# Fitting a nanobody to a DUF2624 protein

A lone arginine supplies the only positive side chain in a mostly helical site on the DUF2624 domain-containing protein from Lentibacillus. The rest of the site mixes acidic, polar and hydrophobic residues, and the binder facing it is a nanobody. All structures and binding outcomes here are computational estimates, and none has been measured.

Target sequence: MNDILKTIMMGKLKSLSEKELMGYARQYGFNLTQQEAQDMIAYIKQNQVDPFSEQGRTILFNDLASITDRQTAQKAERLFREIIKTYGIDHMF

Starting nanobody: QVQLQESGGGLVQAGGSLRLSCAASGSVSSISIMGWYRQAPGKQREFVAISSPYGLVYAGSVKGRFTISRDNAKNTVYLQMNSLEPEDTAVYYCNVKQDGEYYWGQGTQVTVSA

Co-folded model of the target and the binder:
Amino acid sequence: MNDILKTIMMGKLKSLSEKELMGYARQYGFNLTQQEAQDMIAYIKQNQVDPFSEQGRTILFNDLASITDRQTAQKAERLFREIIKTYGIDHMF
Amino acid sequence: QVQLQESGGGLVQAGGSLRLSCAASGSVSSISIMGWYRQAPGKQREFVAISSPYGLVYAGSVKGRFTISRDNAKNTVYLQMNSLEPEDTAVYYCNVKQDGEYYWGQGTQVTVSA
């Protein structure tokens, strides 16, 4: 169960479009620019990311801050936490 | 205000090397994020290499071939591009992000022939 959910989530993360990311941000009360969304998506598709470990999340969001800015990375981390809470899977993180 | 001037682009054969430079003038913070983006014909502008207070980040397609470095005393960022491939052909743009503002250079053409 847990490993299957992780596989599905990684598949969705790797297939995430700019439009989808901007849509999720709006649903959760954040506004990402098109450039911010593009840079985040490019990073996620081009790199190995591990959102399931604390170390992996630290690396991910520090790298996102490097490619965008600190405020944008904080918004992305908030969005991630809202999504995992909404789906009731925050215990996996 | 920050003004950016790129240099070092040109025509090179596959397997060759180029070094891009971007000099920033004006008030540039040591904690600013400086980096390189590129735009190939018909494609969106994409990040290539970025230097920030949090470290260095590379696009996956350039890891191991490109190296970004930064000289804060000169407010200059460099991109050493080795083992160039035709797919690296693009206009390369310098970028500085600070205080919630984005600054872009005019771009420098890099053309890699087979």
């Amino acid at each position: 169960m847990n490993d299957i959910l992780k596989t599905i989530m990684m598949g969705k993360l790797k297939s995430l479009s700019e439009k989808e990311l901007m849509g999720y941000a709006r649903q959760y009360g954040f506004n990402l620019t098109q450039q911010e969304a593009q840079d985040m998506i490019a990073y996620i598709k081009q790199n190995q990311v591990d959102p399931f470990s604390e170390q992996g999340r630290t690396i991910l969001f520090n790298d996102l801050a490097s490619i965008t800015d600190r405020q944008t990375a904080q918004k992305a981390e908030r969005l991630f936490r809202e999504i995992i809470k909404t789906y009731g899977i925050d215990h996996m993180f | 205000q920050v003004q950016l001037q790129e240099s070092g682009g040109g025509l090179v054969q596959a397997g060759g090397s180029l070094r891009l430079s971007c000099a920033a003038s004006g008030s540039v913070s040591s904690i600013s994020i400086m980096g390189w983006y590129r735009q190939a014909p018909g494609k969106q502008r994409e990040f290539v290499a970025i230097s920030s207070p949090y470290g260095l980040v590379y696009a996956g397609s350039v890891k191991g071939r490109f190296t970004i470095s930064r000289d804060n005393a000169k407010n200059t960022v460099y991109l050493q591009m080795n083992s160039l491939e035709p797919e690296d052909t693009a206009v390369y743009y310098c970028n500085v992000k600070q205080d919630g503002e984005y600054y872009w250079g005019q771009g420098t053409q890099v053309t890699v022939s087979a």

Numbering runs sequentially along each chain rather than following an antibody scheme. Every mutation is made in the nanobody, and each design is built on and compared with the incumbent, the best design so far.

## 1. Position 33

What happens when CDR1 is shortened by one side-chain carbon, Ile33 to Val?

Computed binding goes down, and the starting design remains the incumbent. Isoleucine rests against target Ser66, which valine hardly reaches. Binder Ile50 also loses its packing with target Ser66, as does binder Lys97 with target Thr68, suggesting that the smaller side chain loosens the surrounding fit.

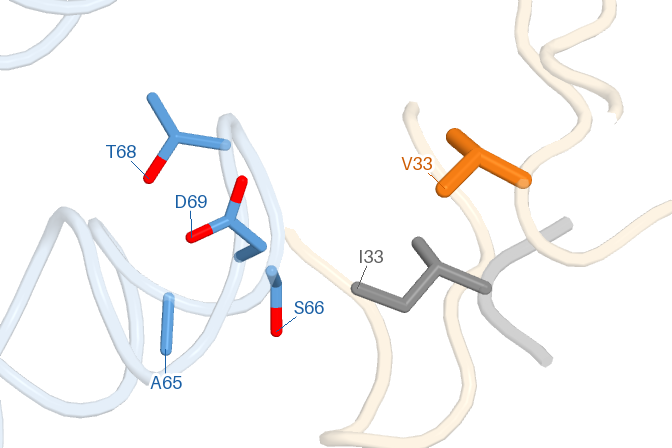
Ile33 to Val near target Ser66 and Thr68, with the old side chain gray, the new one orange and target residues blue. In every panel, a dashed line is a polar contact in that particular model; the text goes by what most predictions agree on, which may be fewer bonds.

## 2. Positions 50 and 52

How does CDR2 respond to Ile50 to Tyr with Ser52 to Thr?

The predicted loss is large, and both mutations are dropped. The original residues each lie against target Ser66, and Ser52 hydrogen-bonds to it. The variant has no reliable modelled pose. Extra bulk may crowd this spot, but neither mutation can be blamed individually.

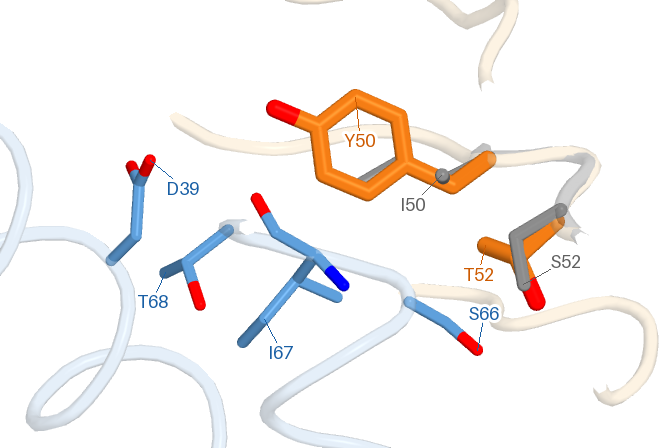
Ile50 to Tyr and Ser52 to Thr, laid onto the earlier pose beside target Asp39, Ser66, Ile67 and Thr68.

## 3. Position 54

What follows from removing a CDR2 hydroxyl, Tyr54 to Phe?

Computed binding falls sharply, so the incumbent stays. Tyrosine lies against target Ala65 and Arg70, whereas the phenylalanine design cannot be placed with confidence. The position may prefer some polarity, although the hydroxyl has no identified hydrogen bond to explain so large an effect.

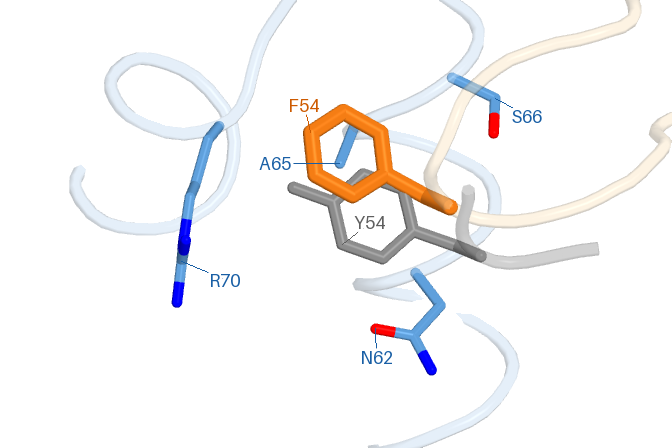
Tyr54 to Phe beside target Ala65 and Arg70.

## 4. Position 58

What does Tyr58 to Thr do, farther along CDR2?

Predicted binding is about the same, and the mutation is not kept. Either residue only grazes target Asn47, so the ring probably contributes little. Binder Lys97 loses its packing against target Thr68 without evident cost.

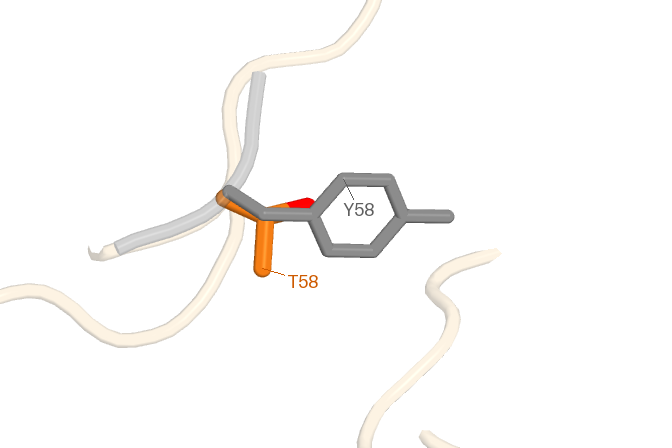
Tyr58 to Thr, with no target residue close enough to draw.

## 5. Positions 54 and 59

How do Tyr54 to Asp and Ala59 to Ser fare together?

They bring a predicted gain, and this design becomes the incumbent. Asp54 gives up the ring's contact with target Ala65 but forms a salt bridge with Arg70. Ser59 hydrogen-bonds to target Gln46, which alanine only brushed.

Elsewhere, binder Lys97 pairs with target Asp69 and binder Trp104 meets target Gln35, while some packing on target Ser66 and Thr68 disappears. Both mutations offer plausible polar partners, and this comparison cannot divide the credit.

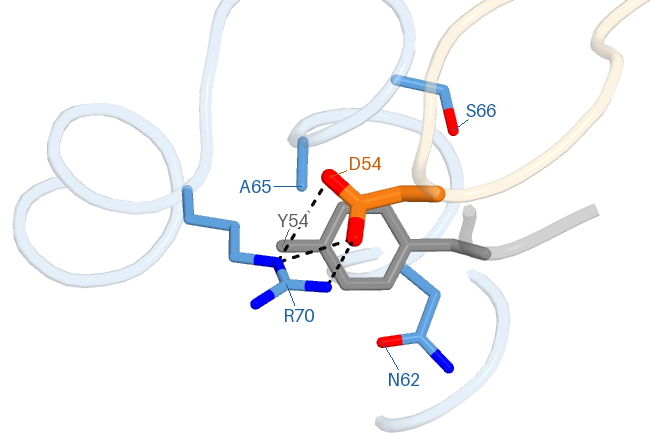
Tyr54 to Asp beside target Ala65 and Arg70.

## 6. Position 33

What is the effect of an amide in CDR1, Ile33 to Asn?

Computed binding goes up, and Asn33 is carried forward. In the incumbent, isoleucine only skims target Ala65, Ser66 and Thr68. Asparagine hydrogen-bonds to the target backbone at Ile67 and Thr68. Helix ends often leave backbone groups unpaired, which may be why an amide suits this spot.

Binder Ser52 also shifts its hydrogen bond from the side chain of target Ser66 to its backbone, and the backbone of binder Asp54 bonds to that same serine.

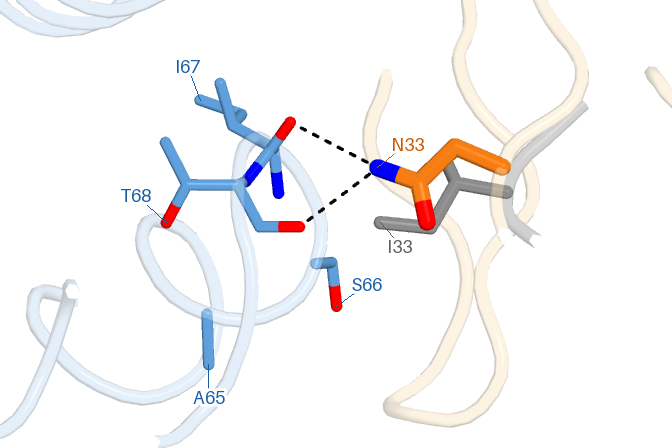
Ile33 to Asn beside target Ala65, Ser66, Ile67 and Thr68.

## 7. Position 102

What comes of adding a positive charge to CDR3, Tyr102 to Arg?

The result is a predicted loss, so tyrosine stays. It makes only glancing contact with target Thr33, Glu36 and Ile67. Arginine bonds to the Ile67 backbone but finds no salt bridge. Meanwhile, binder Asn33 trades the target's Ile67 backbone for that of Ser66, and binder Ser52 and Asp54 lose the bonds acquired in design 6. That rearrangement may cost more than arginine supplies.

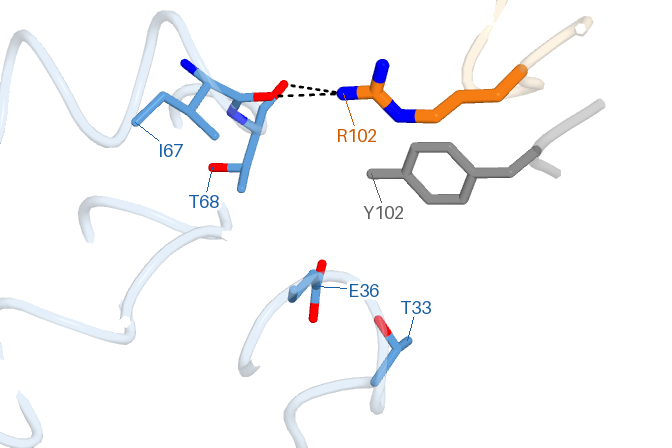
Tyr102 to Arg beside target Thr33, Glu36, Ile67 and Thr68.

## 8. Positions 54 and 102

What if Asp54 to Tyr accompanies Tyr102 to Arg?

Computed binding drops, and neither mutation is kept. Tyr54 leans on target Ala65 and Arg70 but cannot replace aspartate's salt bridge. Arg102 again reaches the backbone of target Ile67, while binder Asn33 loses its bonds to target Ile67 and Thr68 and gains one to Ser66. Either mutation could contribute to the loss.

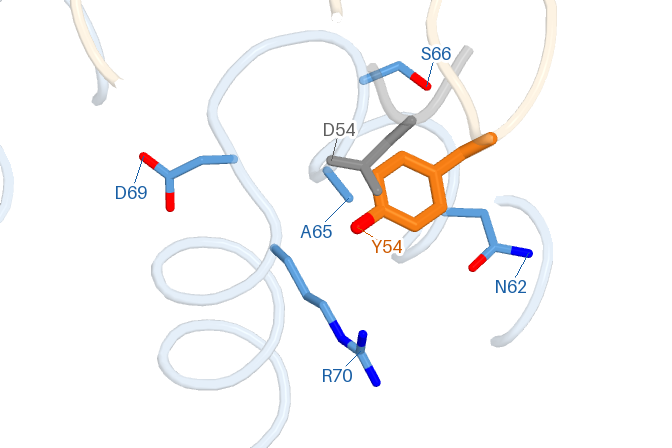
Asp54 to Tyr beside target Ala65, Ser66 and Arg70.

## 9. Position 54

How does Asp54 to Tyr fare alone?

It gives a predicted loss, leaving Asp54 in place. Tyrosine contacts target Ala65 and Arg70, and its backbone bonds to target Asn62, but the salt bridge to Arg70 and the backbone bond to target Ser66 are gone. This isolates a preference for aspartate, probably because its charge complements the arginine.

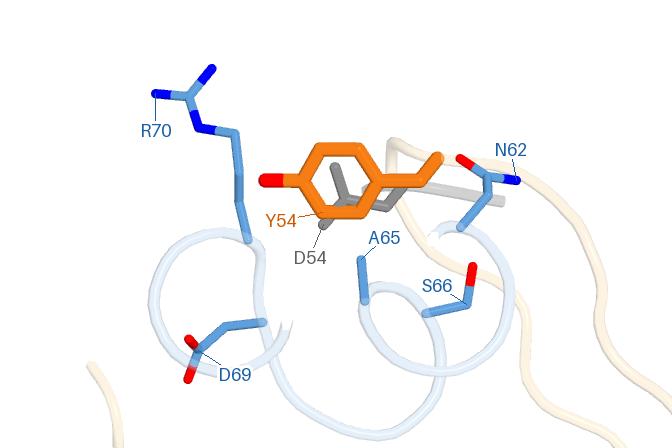
Asp54 to Tyr beside target Asn62, Ala65 and Arg70.

## 10. Positions 52 and 102

What happens when Ser52 to Gly is paired with Tyr102 to Arg?

Computed binding rises, and both mutations enter the incumbent. Where serine packed against target Ser66 and bonded to its backbone, Gly52 bonds to it through its own backbone. Arg102 replaces tyrosine's faint contacts with a salt bridge to target Glu36 and hydrogen bonds to the target backbone at Ile67 and Thr68.

Arginine alone was unfavorable, so its value appears to depend on context. Removing the serine side chain may let the nanobody settle where arginine reaches its partner, though glycine is not tested alone.

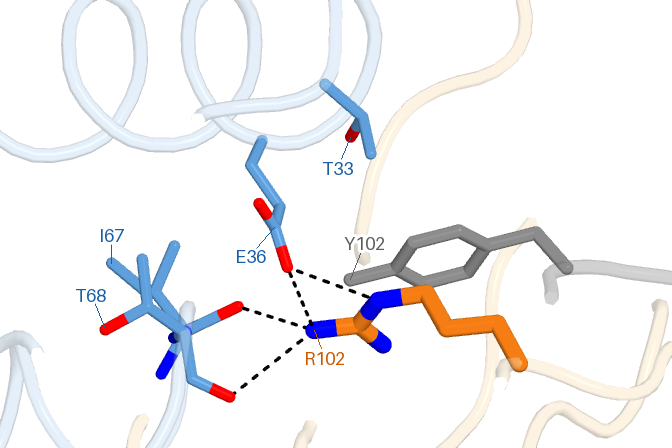
Tyr102 to Arg beside target Glu36, Ile67 and Thr68.

## 11. Position 55

What does adding a small CDR2 side chain, Gly55 to Ser, change?

A predicted gain makes this the new incumbent. Glycine offers a backbone hydrogen bond to target Ser66. Serine keeps it, nestles against target Asn62, and adds bonds to the Asn62 backbone and to target Asp63 and Ser66. The hydroxyl seems well matched to this polar patch, outweighing a lost backbone bond from binder Pro53 to target Arg70.

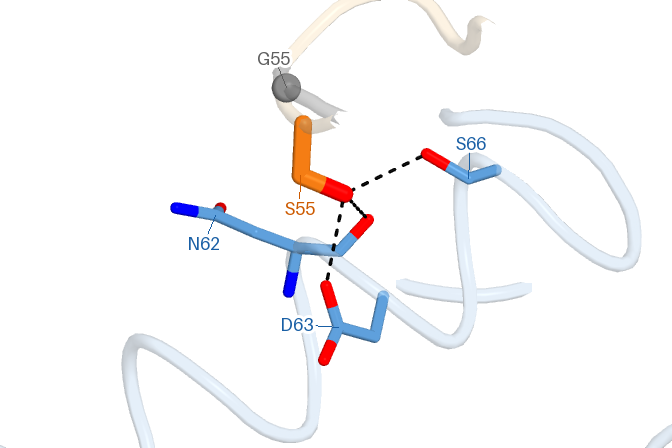
Gly55 to Ser beside target Asn62, Asp63 and Ser66.

## 12. Positions 57 and 102

How does the interface take Val57 to Lys with Arg102 to Ile?

Computed binding goes down steeply, and the incumbent stands. Val57 sits against target Tyr43 and Asp63, while Arg102 engages target Glu36 and nearby backbone. No dependable pose emerges for the variant. Isoleucine cannot make arginine's polar bonds, and lysine may fit valine's niche poorly, but their effects are not separated.

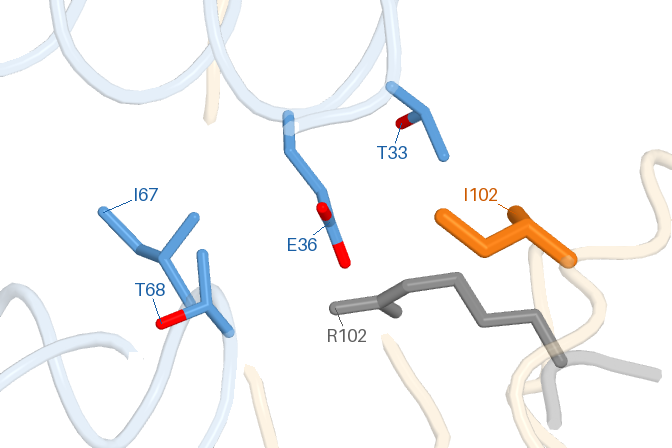
Arg102 to Ile beside target Glu36, Ile67 and Thr68.

## 13. Positions 33 and 58

What results from Asn33 to Trp with Tyr58 to Leu?

A large predicted loss rules the pair out. In the incumbent, Asn33 bonds to the target backbone at Ala65, Ser66 and Thr68, whereas Tyr58 has no persistent contact. The variant's placement is uncertain. Tryptophan's bulk is the likelier cause, though that remains an inference.

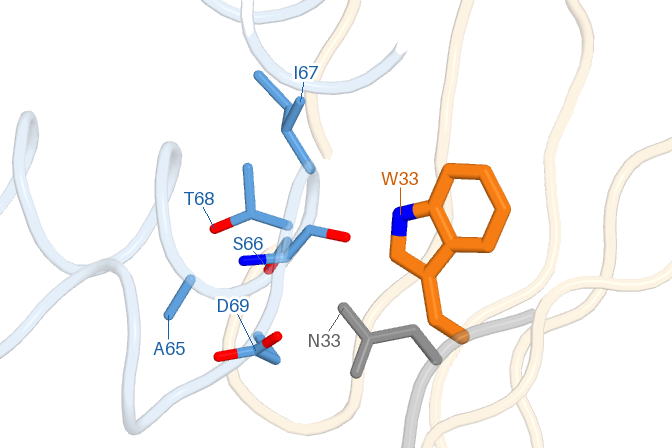
Asn33 to Trp beside target Ala65, Ser66 and Thr68.

## 14. Positions 33 and 56

Where do Asn33 to Ser and Leu56 to Asn leave the design?

Computed binding is essentially unchanged, and the incumbent is retained. Ser33 gives up asparagine's bonds to the target backbone and merely brushes target Ser66. Position 56 scarcely reaches target Asp63 with either residue. Binder Lys97 gains packing on target Thr68 as binder Arg102 loses its bond there. These contacts do not readily explain why the missing bonds cost so little.

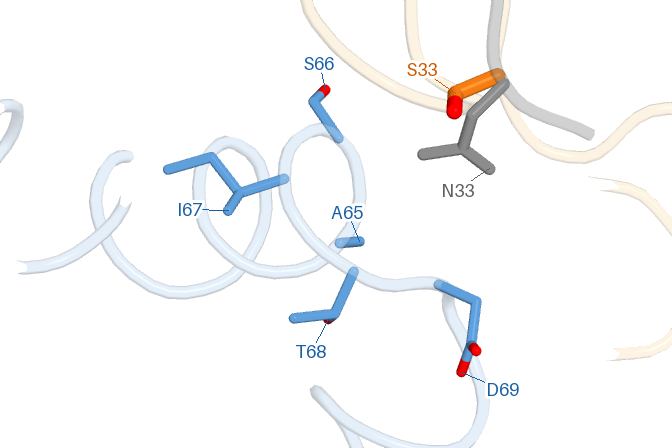
Asn33 to Ser beside target Ala65, Ser66 and Thr68.

## 15. Position 58

What does a different ring, Tyr58 to His, do?

Predicted binding holds about level, so Tyr58 stays. Neither ring keeps a steady contact with the target, consistent with the indifference to threonine in design 4.

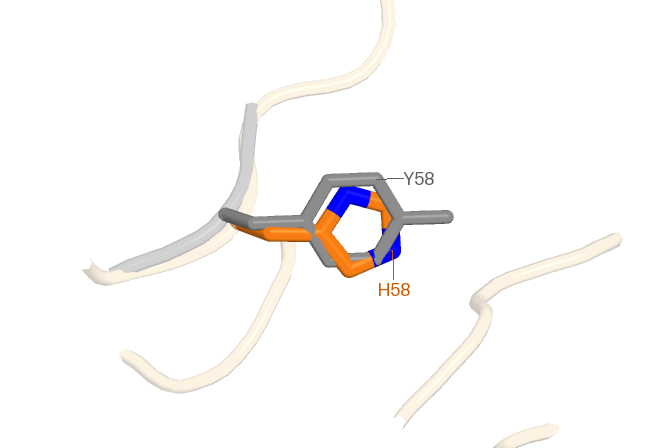
Tyr58 to His, with no target residue close enough to draw.

## 16. Positions 33 and 54

How do Asn33 to Ile and Asp54 to Phe behave together?

They produce a large predicted loss and are discarded. The new side chains cannot reproduce Asn33's hydrogen bonds to the target backbone or Asp54's salt bridge to target Arg70, and the complex is not reliably modelled. Designs 3 and 6 suggest that both mutations may contribute.

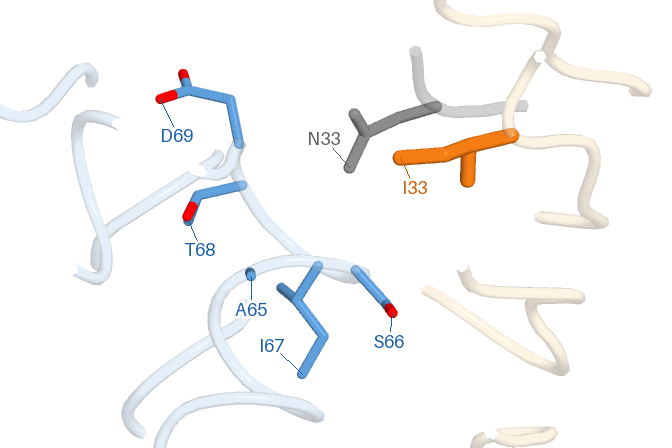
Asn33 to Ile beside target Ala65, Ser66 and Thr68.

## 17. Positions 52 and 53

What follows from Gly52 to Leu with Pro53 to Ile?

Computed binding falls far below that of the incumbent, which stays. Gly52 brings its backbone up to target Ser66, and Pro53 rests on target Ala65 and Arg70. The variant yields no trustworthy pose. Leucine may obstruct that close approach, and replacing both glycine and proline could reshape CDR2.

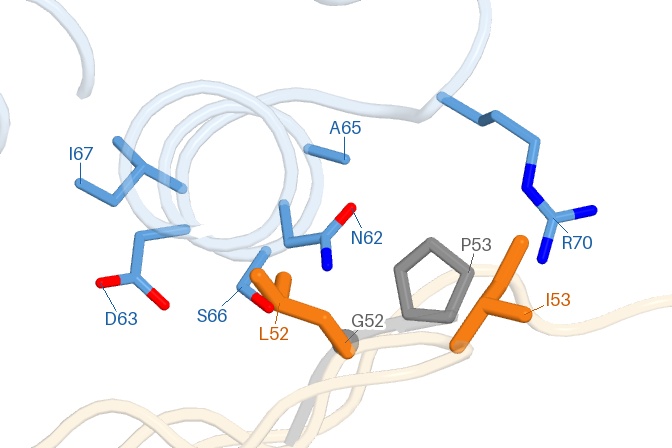
Gly52 to Leu and Pro53 to Ile, laid onto the earlier pose beside target Ala65, Ser66 and Arg70.

## What this target wants

The best design overall is design 11, with a large predicted gain over the start and a confidently modelled interface. It carries Ile33 to Asn, Ser52 to Gly, Tyr54 to Asp, Gly55 to Ser, Ala59 to Ser and Tyr102 to Arg.

Final nanobody: QVQLQESGGGLVQAGGSLRLSCAASGSVSSISNMGWYRQAPGKQREFVAISGPDSLVYSGSVKGRFTISRDNAKNTVYLQMNSLEPEDTAVYYCNVKQDGERYWGQGTQVTVSA

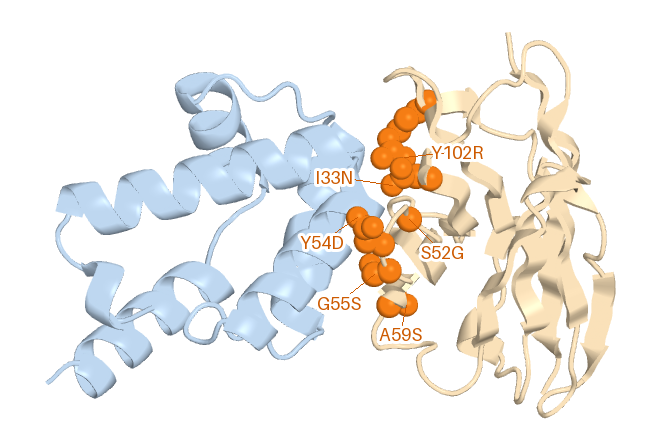
The final complex, with the target pale blue, the binder pale orange and side chains that differ from the start as orange spheres.

The predictions favor compact, mostly polar binder residues around the target stretch from Asn62 to Arg70: aspartate at 54 opposite the arginine, serine at 55 for hydrogen bonding, and asparagine at 33 against the backbone. Serine at 33 does about as well when accompanied by Asn56. In CDR3, Lys97 and Arg102 meet the target's acidic Glu36 and Asp69, although introducing Arg102 gives a predicted gain only alongside Gly52.

Binder Ile50, Pro53 and Val57 supply packing, while framework residues Tyr37, Gln44, Arg45, Phe47 and Trp104, all left unmutated, cover the target's Gln35, Gln38 and Asp39. Binder position 58 appears tolerant, and the separate value of Ser59 is unresolved.

The predictions disfavor designs that add bulk at binder positions 33, 50 and 52, or that put aromatic or other hydrophobic side chains in place of the salt-bridging residues at 54 and 102. Much of that evidence comes from paired mutations, so the preferences for Asn33 over isoleucine, Asp54 over tyrosine and Ser55 over glycine are the best supported.